Antibody swaps against bacterial pyruvate synthase

The target is bacterial pyruvate synthase, possibly a single domain of it: MSTPSVNTAGNTPLRKTGNWRTFKPIFNYELCNKCMICVARCPDGCIAIMNERGFPSIDYDNCKGCLICIDECPVHAIEKIREVHTW

The starting antibody Fv, with heavy (H:) and light (L:) chains each numbered sequentially: VH: QVQLVQSGAEVKKPGASVKVSCKASGYTFTSDFLHWVRQAPGQGLEWMGTIIAKYGFTNYAQKFQGRVSMTRDTSTSTVYMELSSLRYEDTAVYYCARGGDYYYSSGYYGYGFGMEYWGQGTLVTVSS VL: QSVLTQPASVSGSPGQSITISCTGTSSDDGRIILASWYQQHPGKAPKLMIYEFSKRPSGVSSRFSGSKSGNTASLTISGLQAEDEADYYCFSILRSPPWVFGGGTKLTVL

The predicted pose of the binder on its target:
């Protein structure tokens, strides 16, 4: 049995709290020097997760897509990617 | 008012470890950097590493990788730096230092890169 | 030896202006990305004088200014006074290493 799903054009979110962002930040870890500035500057605290290799990582469920981390990264290790949402 | 108060001077033998504390008052732990910086007698300042006290994330200078550990205790607002396998050349004054608070034009509260607040320093002497 | 090069010493007379330089290496890894400047008198903890190349914290005299040109950060002290005699350190973010002090500059006021 499947639950009927109706996607209307416009404002119906299909994901958790991150569904409203148009772009998401993505690390290029080859460029990251682990200075941790993005962690300190993230207003949502969503770059607080350290992955198993000791690099910062993003909690996309709580990232609001402000992209401050991109502007603040001194080595330009964070890129933006247009996010595709399902209707 | 932000204050950083460090633990007292220590005398250690080569091969031992030392753990220096840095107690913060006048603010709640934030996502700002707390750095450890040392200065050997007659020498310049040397960055050892940093910790973001709120999250416990660390970054150590390559020279100290494997010998240094930085930790925190959020309940006491205290950060620790432990240096192991001590050598004579580790004799130095060890400082903790923290950035200041800033307000971004976006309305979010941020933190500066400069080390605005410094502890009083802790002399660690390594001798036999 | 630091990857940030400062002159070992500079000197000036009261009332003069002096400039202390801090230069990264020629490689892309040694490019200065941000810089701050610290004054240290003997026996005391360092004091932040300039951050983000040119910004002055509250309580620091306007005689102290900072600038950047190419791969060199500079601290300028105008109207030199006897109490300016101290050691001065630049501190920078580079690609590698991400955080580093320059070797320091002793300022003597004659």
């Amino acid at each position: 049995m499947s639950t009927p799903s109706v996607n209307t054009a416009g404002n119906t979110p299909l994901r958790k709290t991150g569904n409203w962002r148009t772009f998401k930040p993505i690390f290029n870890y080859e460029l990251c020097n682990k200075c941790m500035i993005c962690v300190a500057r993230c207003p949502d605290g969503c770059i607080a997760i350290m992955n198993e290799r000791g690099f910062p990582s993003i909690d996309y469920d709580n990232c609001k897509g402000c992209l401050i981390c991109i502007d603040e990264c001194p080595v330009h290790a964070i890129e933006k990617i247009r996010e595709v949402h399902t209707w | 008012q932000v204050q950083l108060v460090q633990s007292g001077a220590e005398v250690k033998k080569p091969g031992a470890s030392v753990k220096v504390s840095c107690k913060a008052s006048g603010y709640t732990f934030t996502s700002d950097f707390l750095h450890w910086v040392r200065q050997a007698p007659g020498q310049g300042l040397e960055w050892m590493g940093t910790i973001i006290a709120k999250y416990g994330f660390t970054n150590y200078a390559q020279k100290f990788q494997g010998r240094v550990s930085m930790t925190r205790d959020t309940s006491t607002s205290t950060v620790y730096m432990e240096l192991s396998s001590l050598r004579y050349e580790d004799t130095a004054v060890y400082y903790c230092a923290r950035g200041g608070d800033y307000y971004y034009s976006s309305g979010y509260y941020g933190y500066g890169f400069g080390m605005e607040y410094w502890g009083q320093g802790t002399l660690v002497t390594v001798s036999s | 030896q630091s990857v940030l090069t400062q002159p070992a010493s500079v000197s000036g007379s009261p009332g003069q202006s002096i400039t202390i330089s801090c230069t990264g290496t020629s490689s892309d890894d040694g490019r200065i990305i941000l810089a701050s400047w610290y004054q240290q008198h003997p026996g005391k903890a360092p004091k932040l004088m300039i951050y983000e190349f040119s910004k002055r914290p509250s309580g620091v005299s306007s005689r102290f200014s900072g600038s950047k040109s190419g791969n060199t950060a500079s601290l300028t002290i105008s109207g030199l006074q006897a109490e300016d005699e101290a050691d001065y350190y630049c501190f920078s973010i580079l690609r590698s290493p991400p955080w580093v002090f320059g070797g320091g500059t002793k300022l003597t006021v004659l």

All structures and binding effects here are computed, not measured, and may be mistaken.

What does H:Tyr111→Glu + L:Arg95→Leu do to the starting design, our initial baseline? The pair is predicted to destabilize the complex and is dropped. In the baseline, the backbone of H:Tyr111 in CDR-H3 hydrogen-bonds to target Arg41, while L:Arg95 in CDR-L3 bonds to the backbone of target Leu31 and Val75. Leucine has no side-chain donors to replace those of arginine, which may matter. However, the mutant cannot be placed reliably on the target, and neither swap can be blamed alone.

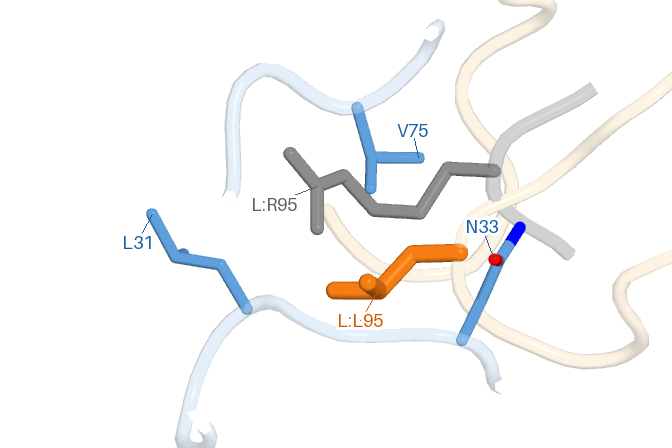
L:Arg95→Leu near target Leu31, Asn33 and Val75, with the old side chain in gray, the new one in orange and target residues in blue. In every panel, a dashed line is a polar contact in that particular model; some don't hold up in repeat predictions, and the text doesn't count them.

How does H:Ser31→Gly + H:Tyr104→Trp fare? It is predicted to be neutral, so the baseline stays. H:Ser31 in CDR-H1 hydrogen-bonds to the backbone of target Ala40, which glycine only grazes. H:Tyr104 in CDR-H3 bonds to and rests against target Arg41, whereas tryptophan finds no lasting partner. Since they disappear at no clear cost, these contacts with the target helix appear dispensable.

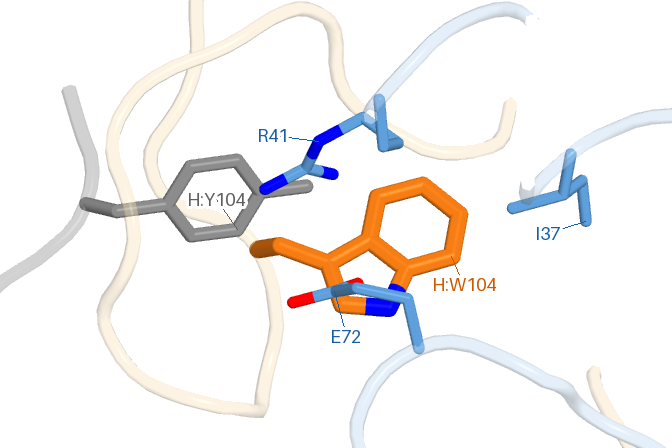
H:Tyr104→Trp with target Ile37, Arg41 and Glu72, the old binder superimposed on the new pose.

What follows from L:Ile33→Tyr in CDR-L1? This mutant is predicted to bind more tightly and becomes the baseline. Isoleucine touches only target Pro74, but tyrosine spans both Pro74 and Val75, and the neighboring L:Leu34 also comes against Pro74. A broad aromatic ring probably covers this nonpolar stretch of target loop better than a short, branched side chain.

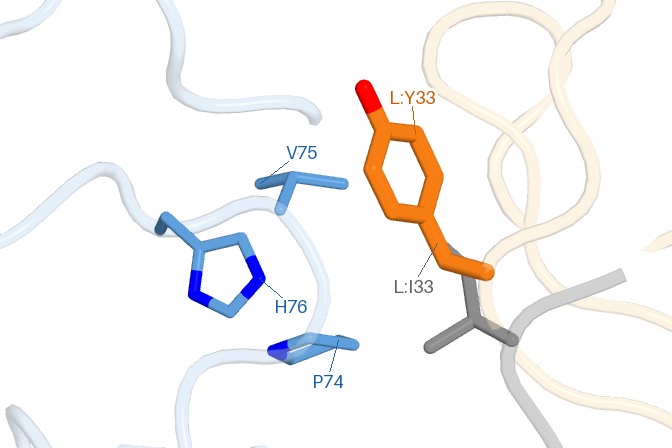
L:Ile33→Tyr beside target Pro74, Val75 and His76.

How does the complex respond to H:Ser31→Gln + H:Tyr55→Asp? Predicted affinity is lower, and neither swap is kept. Glutamine loses the hydrogen bond to target Ala40. In CDR-H2, H:Tyr55 lies against target Val39 and Ala48, whereas aspartate scarcely reaches Val39, and nearby H:Phe57 loses hold of target Val39 and Met50. A short, charged side chain seems poorly suited to this hydrophobic patch, although the effects of the two swaps cannot be separated.

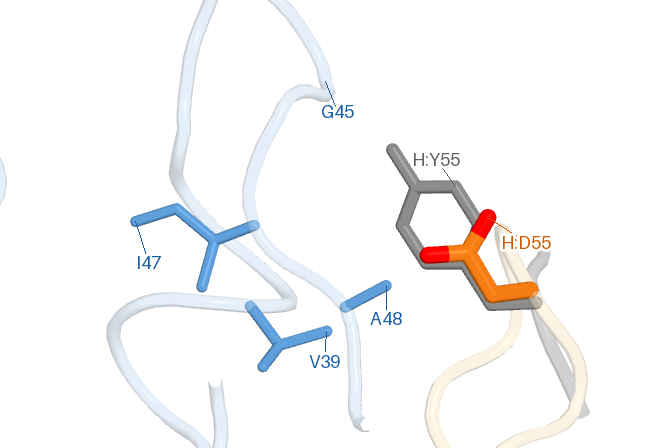
H:Tyr55→Asp with target Val39, Gly45, Ile47 and Ala48.

What is the effect of H:Ser105→Ala + L:Tyr33→Lys? The combination is predicted to be deleterious and is set aside. In CDR-H3, alanine gives up only a faint contact with target Ile68. Lysine still meets target Pro74 but not Val75, and L:Arg95 loses its bond to target Leu31. Added heavy-chain packing against target Lys34 and Arg41 apparently fails to compensate. Losing the tyrosine ring is a plausible cause, though this pair does not isolate it.

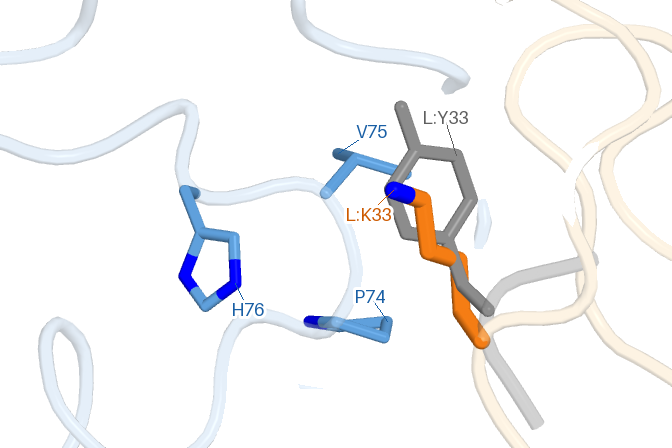
L:Tyr33→Lys next to target Pro74, Val75 and His76.

What happens with H:Phe33→Pro in CDR-H1? The swap is predicted to be tolerated, with no clear gain, and the baseline keeps phenylalanine. That ring contacts target Met36, Ile37 and Ala40, while proline merely brushes Ala40. H:Ile52 also parts from target Val39. The contacts do not explain why so much packing can be lost so cheaply.

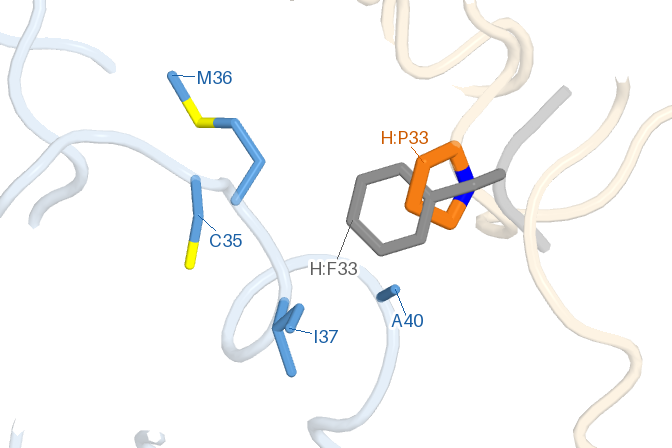
H:Phe33→Pro with target Cys35, Met36, Ile37 and Ala40.

How does L:Tyr33→Asp compare with the baseline? It is predicted to bind more weakly, so tyrosine stays. Aspartate keeps the contact with target Pro74 but not Val75. L:Leu34 comes away from Pro74, and L:Arg95 loses its bond to target Leu31 while gaining contact with Val75. Isoleucine, lysine and aspartate all miss Val75, which suggests that tyrosine's advantage lies in covering both loop residues.

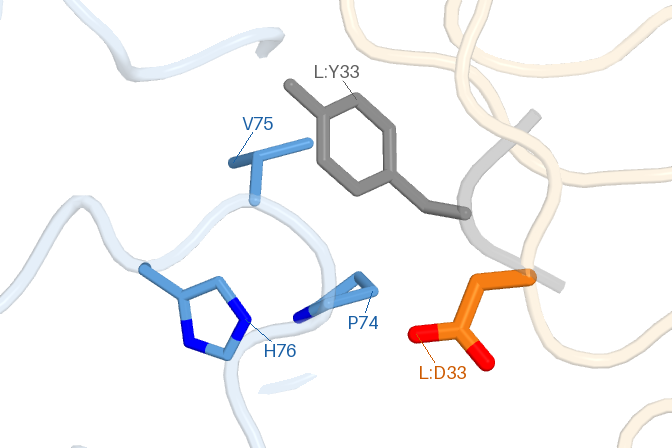
L:Tyr33→Asp alongside target Pro74, Val75 and His76.

What does H:Tyr103→Trp do in CDR-H3? Predicted affinity is essentially unchanged, and the swap is not adopted. Neither ring makes a persistent contact with the target, so the larger one presumably has no extra surface to bury. A residue can belong to a binding loop without being part of the interface.

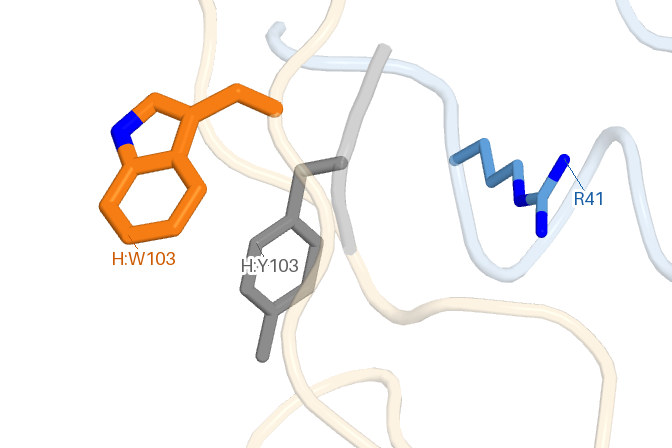
H:Tyr103→Trp shown with target Arg41.

What comes of H:Phe57→Ala in CDR-H2? It is predicted to stabilize the complex and is carried forward. Phenylalanine contacts target Val39, Ala48 and Met50, of which alanine retains only Met50. Elsewhere, H:Asn59 gains packing against target Met36 and H:Phe113 against target Arg41, while L:Leu34 leaves target Pro74. Removing the bulky ring may let the heavy chain settle more comfortably, a benefit that the swapped residue's own contacts would not reveal.

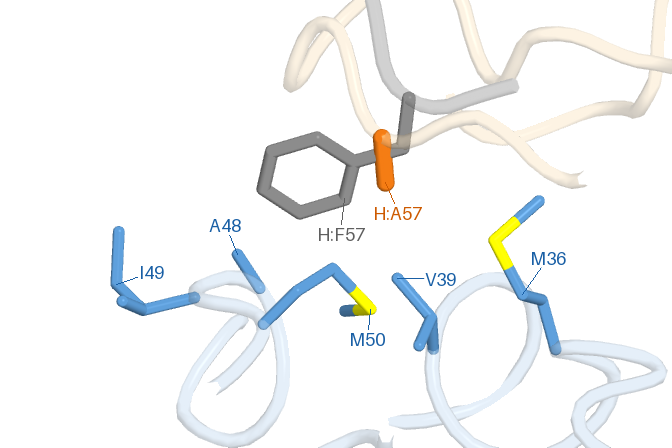
H:Phe57→Ala among target Met36, Val39, Ala48, Ile49 and Met50.

How does H:Thr58→Val + L:Trp99→Ser turn out? The pair is predicted to be damaging and is discarded. Threonine and valine in CDR-H2 both just skim target Met36. In CDR-L3, L:Trp99 hydrogen-bonds to the backbone of target Cys35 and lies against Cys35 and Ile37, and serine preserves none of this. L:Pro98 also loses Cys35 and H:Phe113 loses target Arg41, though L:Leu34 regains target Pro74. Tryptophan offers a donor and a wide nonpolar face together, so its removal is the likelier cause, although it is not tested alone.

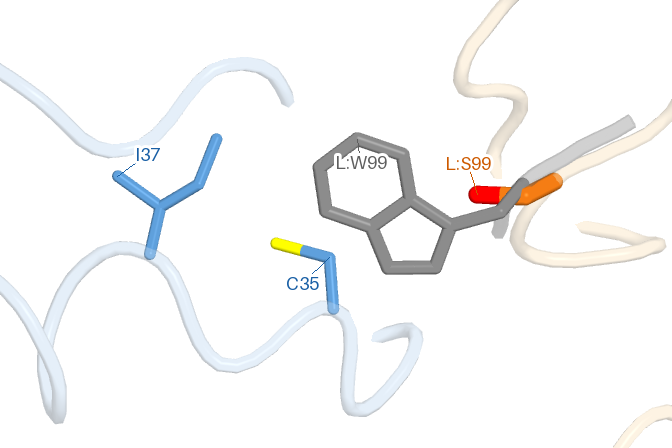
L:Trp99→Ser beside target Cys35 and Ile37.

What results from H:Ser31→Lys + H:Phe33→Pro, both in CDR-H1? Predicted affinity is higher, and both swaps enter the baseline. Serine's hydrogen bond to the backbone of target Ala40 gives way to one from lysine to the backbone of target Cys42. Proline rests on Ala40, giving up phenylalanine's contacts with target Cys35, Met36 and Ile37. Lysine's long reach may be what helps, since proline alone is predicted to be neutral. That comparison comes from a baseline still containing H:Phe57, however, so the gain here belongs to the pair.

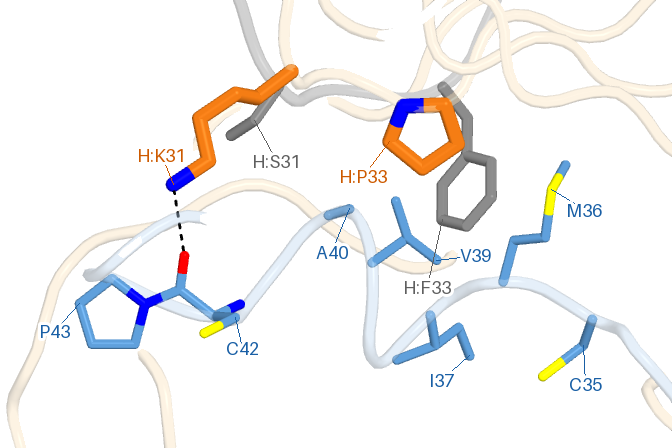
H:Ser31→Lys + H:Phe33→Pro with target Cys35, Met36, Ile37, Val39, Ala40, Cys42 and Pro43.

How does H:Thr50→Pro affect the complex? This CDR-H2 swap is predicted to destabilize it, and threonine is retained. Threonine sits against target Met36, which proline hardly touches. H:Ala57 also loses target Met50, although H:Tyr109 picks up target Ile68. Proline restricts the backbone and lacks an amide hydrogen, so it may distort the segment that faces these methionines.

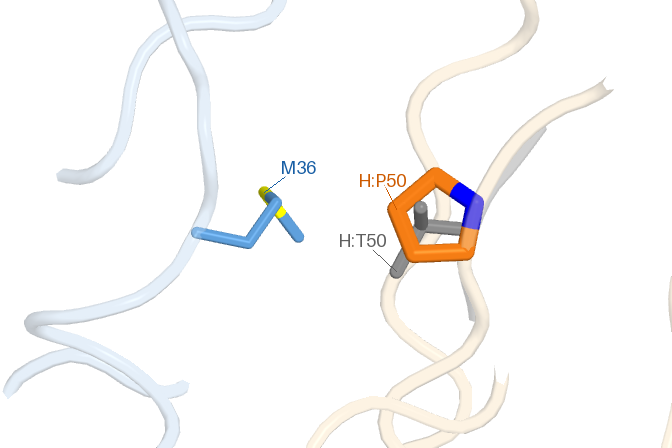
H:Thr50→Pro near target Met36.

What about L:Leu94→Phe in CDR-L3? The mutant is predicted to bind more weakly, leaving the baseline as it is. Both residues hydrogen-bond to target Asn33 through their own backbone, an interaction that needs no particular side chain. The contacts therefore offer no explanation for the decline.

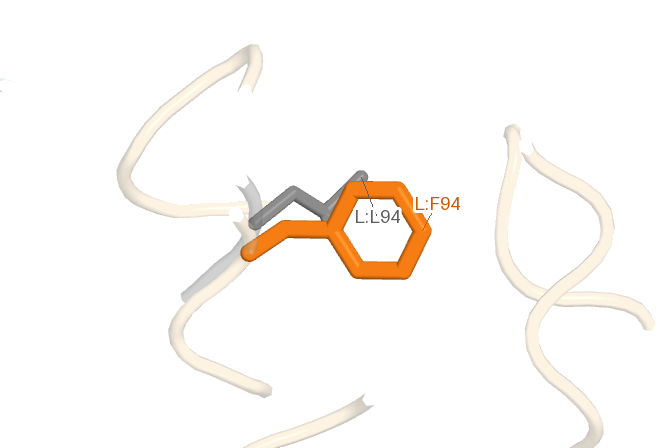
L:Leu94→Phe, with no target residue near enough to be drawn.

Where does H:Pro33→Lys lead? It is predicted to be strongly deleterious, and proline remains. Proline lies against target Ala40, but the lysine mutant yields no dependable binding pose, so its contacts are unknown. Phenylalanine and proline differ greatly in size, yet both are nonpolar and both are accommodated here. The trouble may thus be a charge placed against the hydrophobic face of the target helix.

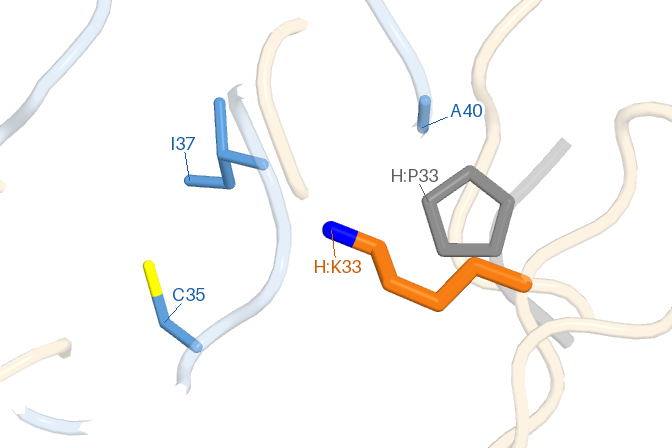
H:Pro33→Lys with target Cys35, Ile37 and Ala40.

What is the outcome of H:Tyr55→Asn in CDR-H2? Predicted affinity is far lower, and the swap is rejected. Tyrosine covers target Val39 and Ala48, while with asparagine the complex cannot be modelled with confidence. Asparagine is uncharged, so charge cannot account for both this mutant and the earlier one containing aspartate. More likely, small polar side chains cannot replace the ring on this nonpolar surface.

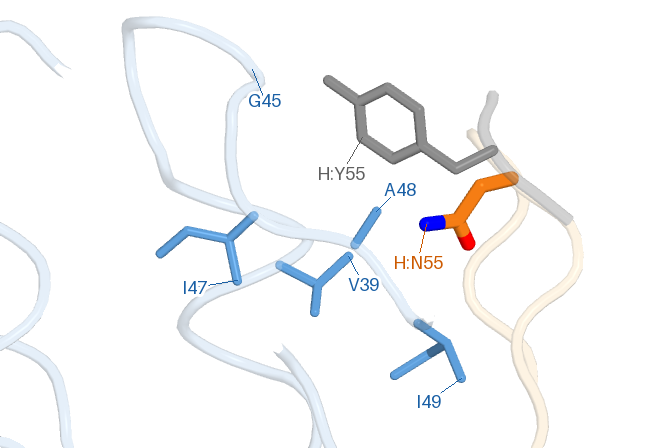
H:Tyr55→Asn among target Val39, Gly45, Ile47, Ala48 and Ile49.

How does L:Pro98→Ile in CDR-L3 perform? It is predicted to be severely damaging and is not kept. Isoleucine contacts target Asn33 and Cys35 just as proline does, but its surroundings change. L:Trp99 loses its hydrogen bond to Cys35, L:Arg95 its packing against target Leu31, and H:Pro33 its contact with target Ala40. New contacts from H:Phe113 to Ala40 and from L:Ile93 to Cys35 do not appear to make up for this. Proline's rigidity probably holds the loop in a shape that positions its neighbors.

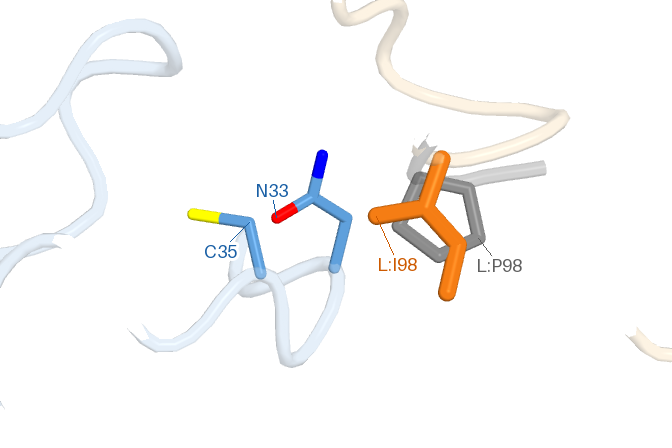
L:Pro98→Ile beside target Asn33 and Cys35.

What does H:Tyr102→Glu + L:Pro97→Asn bring about? Together they are predicted to be neutral, and the baseline stands. In CDR-H3, tyrosine leans on target Arg41, whereas glutamate makes no stable contact despite its complementary charge. In CDR-L3, asparagine lightly touches target Asn33, where proline has no regular partner. L:Arg95 exchanges its contacts with target Leu31 for a bond from its own backbone to Asn33, while H:Phe113 gains target Ala40 and L:Ile93 gains target Cys35. The gains and losses may simply cancel.

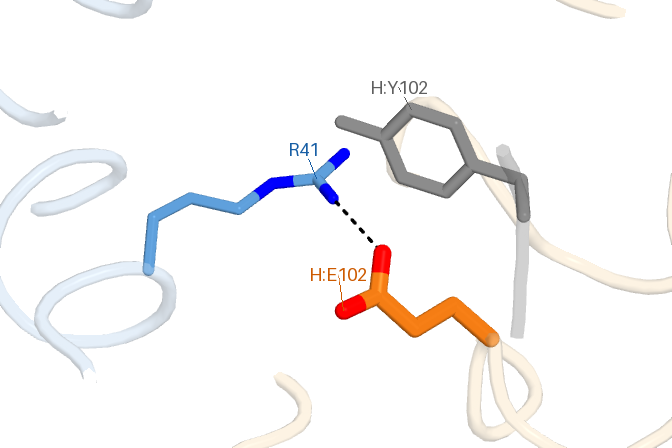
H:Tyr102→Glu shown with target Arg41.

What happens when L:Glu52→Lys reverses a charge in CDR-L2? Predicted affinity stays about level, and the swap is not carried forward. Neither side chain engages the target consistently, so the position is probably too peripheral for its charge to matter much.

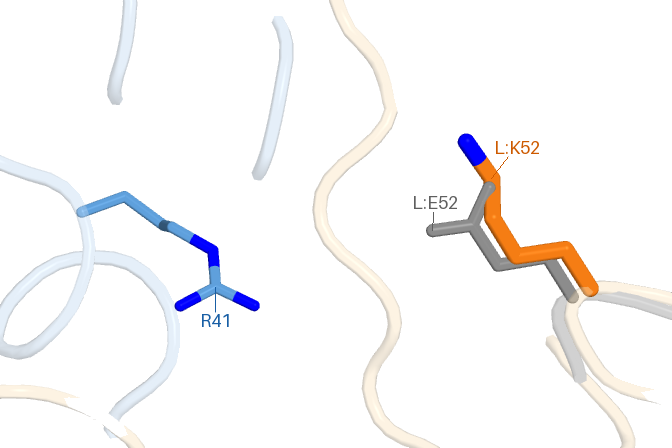
L:Glu52→Lys shown with target Arg41.

The best design overall carries H:Ser31→Lys + H:Phe33→Pro + H:Phe57→Ala + L:Ile33→Tyr. It is predicted to bind far more tightly than the starting design, and its interface is modelled with moderate confidence.

Its sequence is: VH: QVQLVQSGAEVKKPGASVKVSCKASGYTFTKDPLHWVRQAPGQGLEWMGTIIAKYGATNYAQKFQGRVSMTRDTSTSTVYMELSSLRYEDTAVYYCARGGDYYYSSGYYGYGFGMEYWGQGTLVTVSS VL: QSVLTQPASVSGSPGQSITISCTGTSSDDGRIYLASWYQQHPGKAPKLMIYEFSKRPSGVSSRFSGSKSGNTASLTISGLQAEDEADYYCFSILRSPPWVFGGGTKLTVL

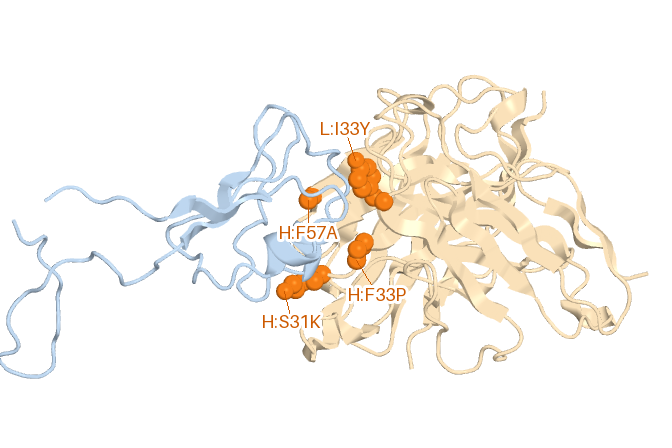
The whole final complex, with the target in pale blue, the binder in pale orange and side chains that differ from the start as orange spheres.

Against this target, the predictions favor aromatic rings on particular nonpolar patches: H:Tyr55 on target Val39 and Ala48, L:Tyr33 across target Pro74 and Val75, and probably L:Trp99 on target Cys35 and Ile37. They also appear to favor side chains that hydrogen-bond to the target's loop backbone, namely H:Lys31 to Cys42, L:Arg95 to Leu31 and L:Trp99 to Cys35, though that evidence comes from paired swaps. Elsewhere, compact residues suit the site: alanine at H:57, threonine at H:50, proline at L:98, and proline at H:33 when paired with H:Lys31.

The predictions argue against small polar residues at H:55, charged ones at L:33, lysine at H:33, proline at H:50, phenylalanine at L:94 and isoleucine at L:98. The swaps tried at H:102, H:103, H:104, L:52 and L:97 show little net effect. Overall, the favored binder keeps the hydrophobic patches covered and CDR-L3 intact, and carries bulk only where it fits.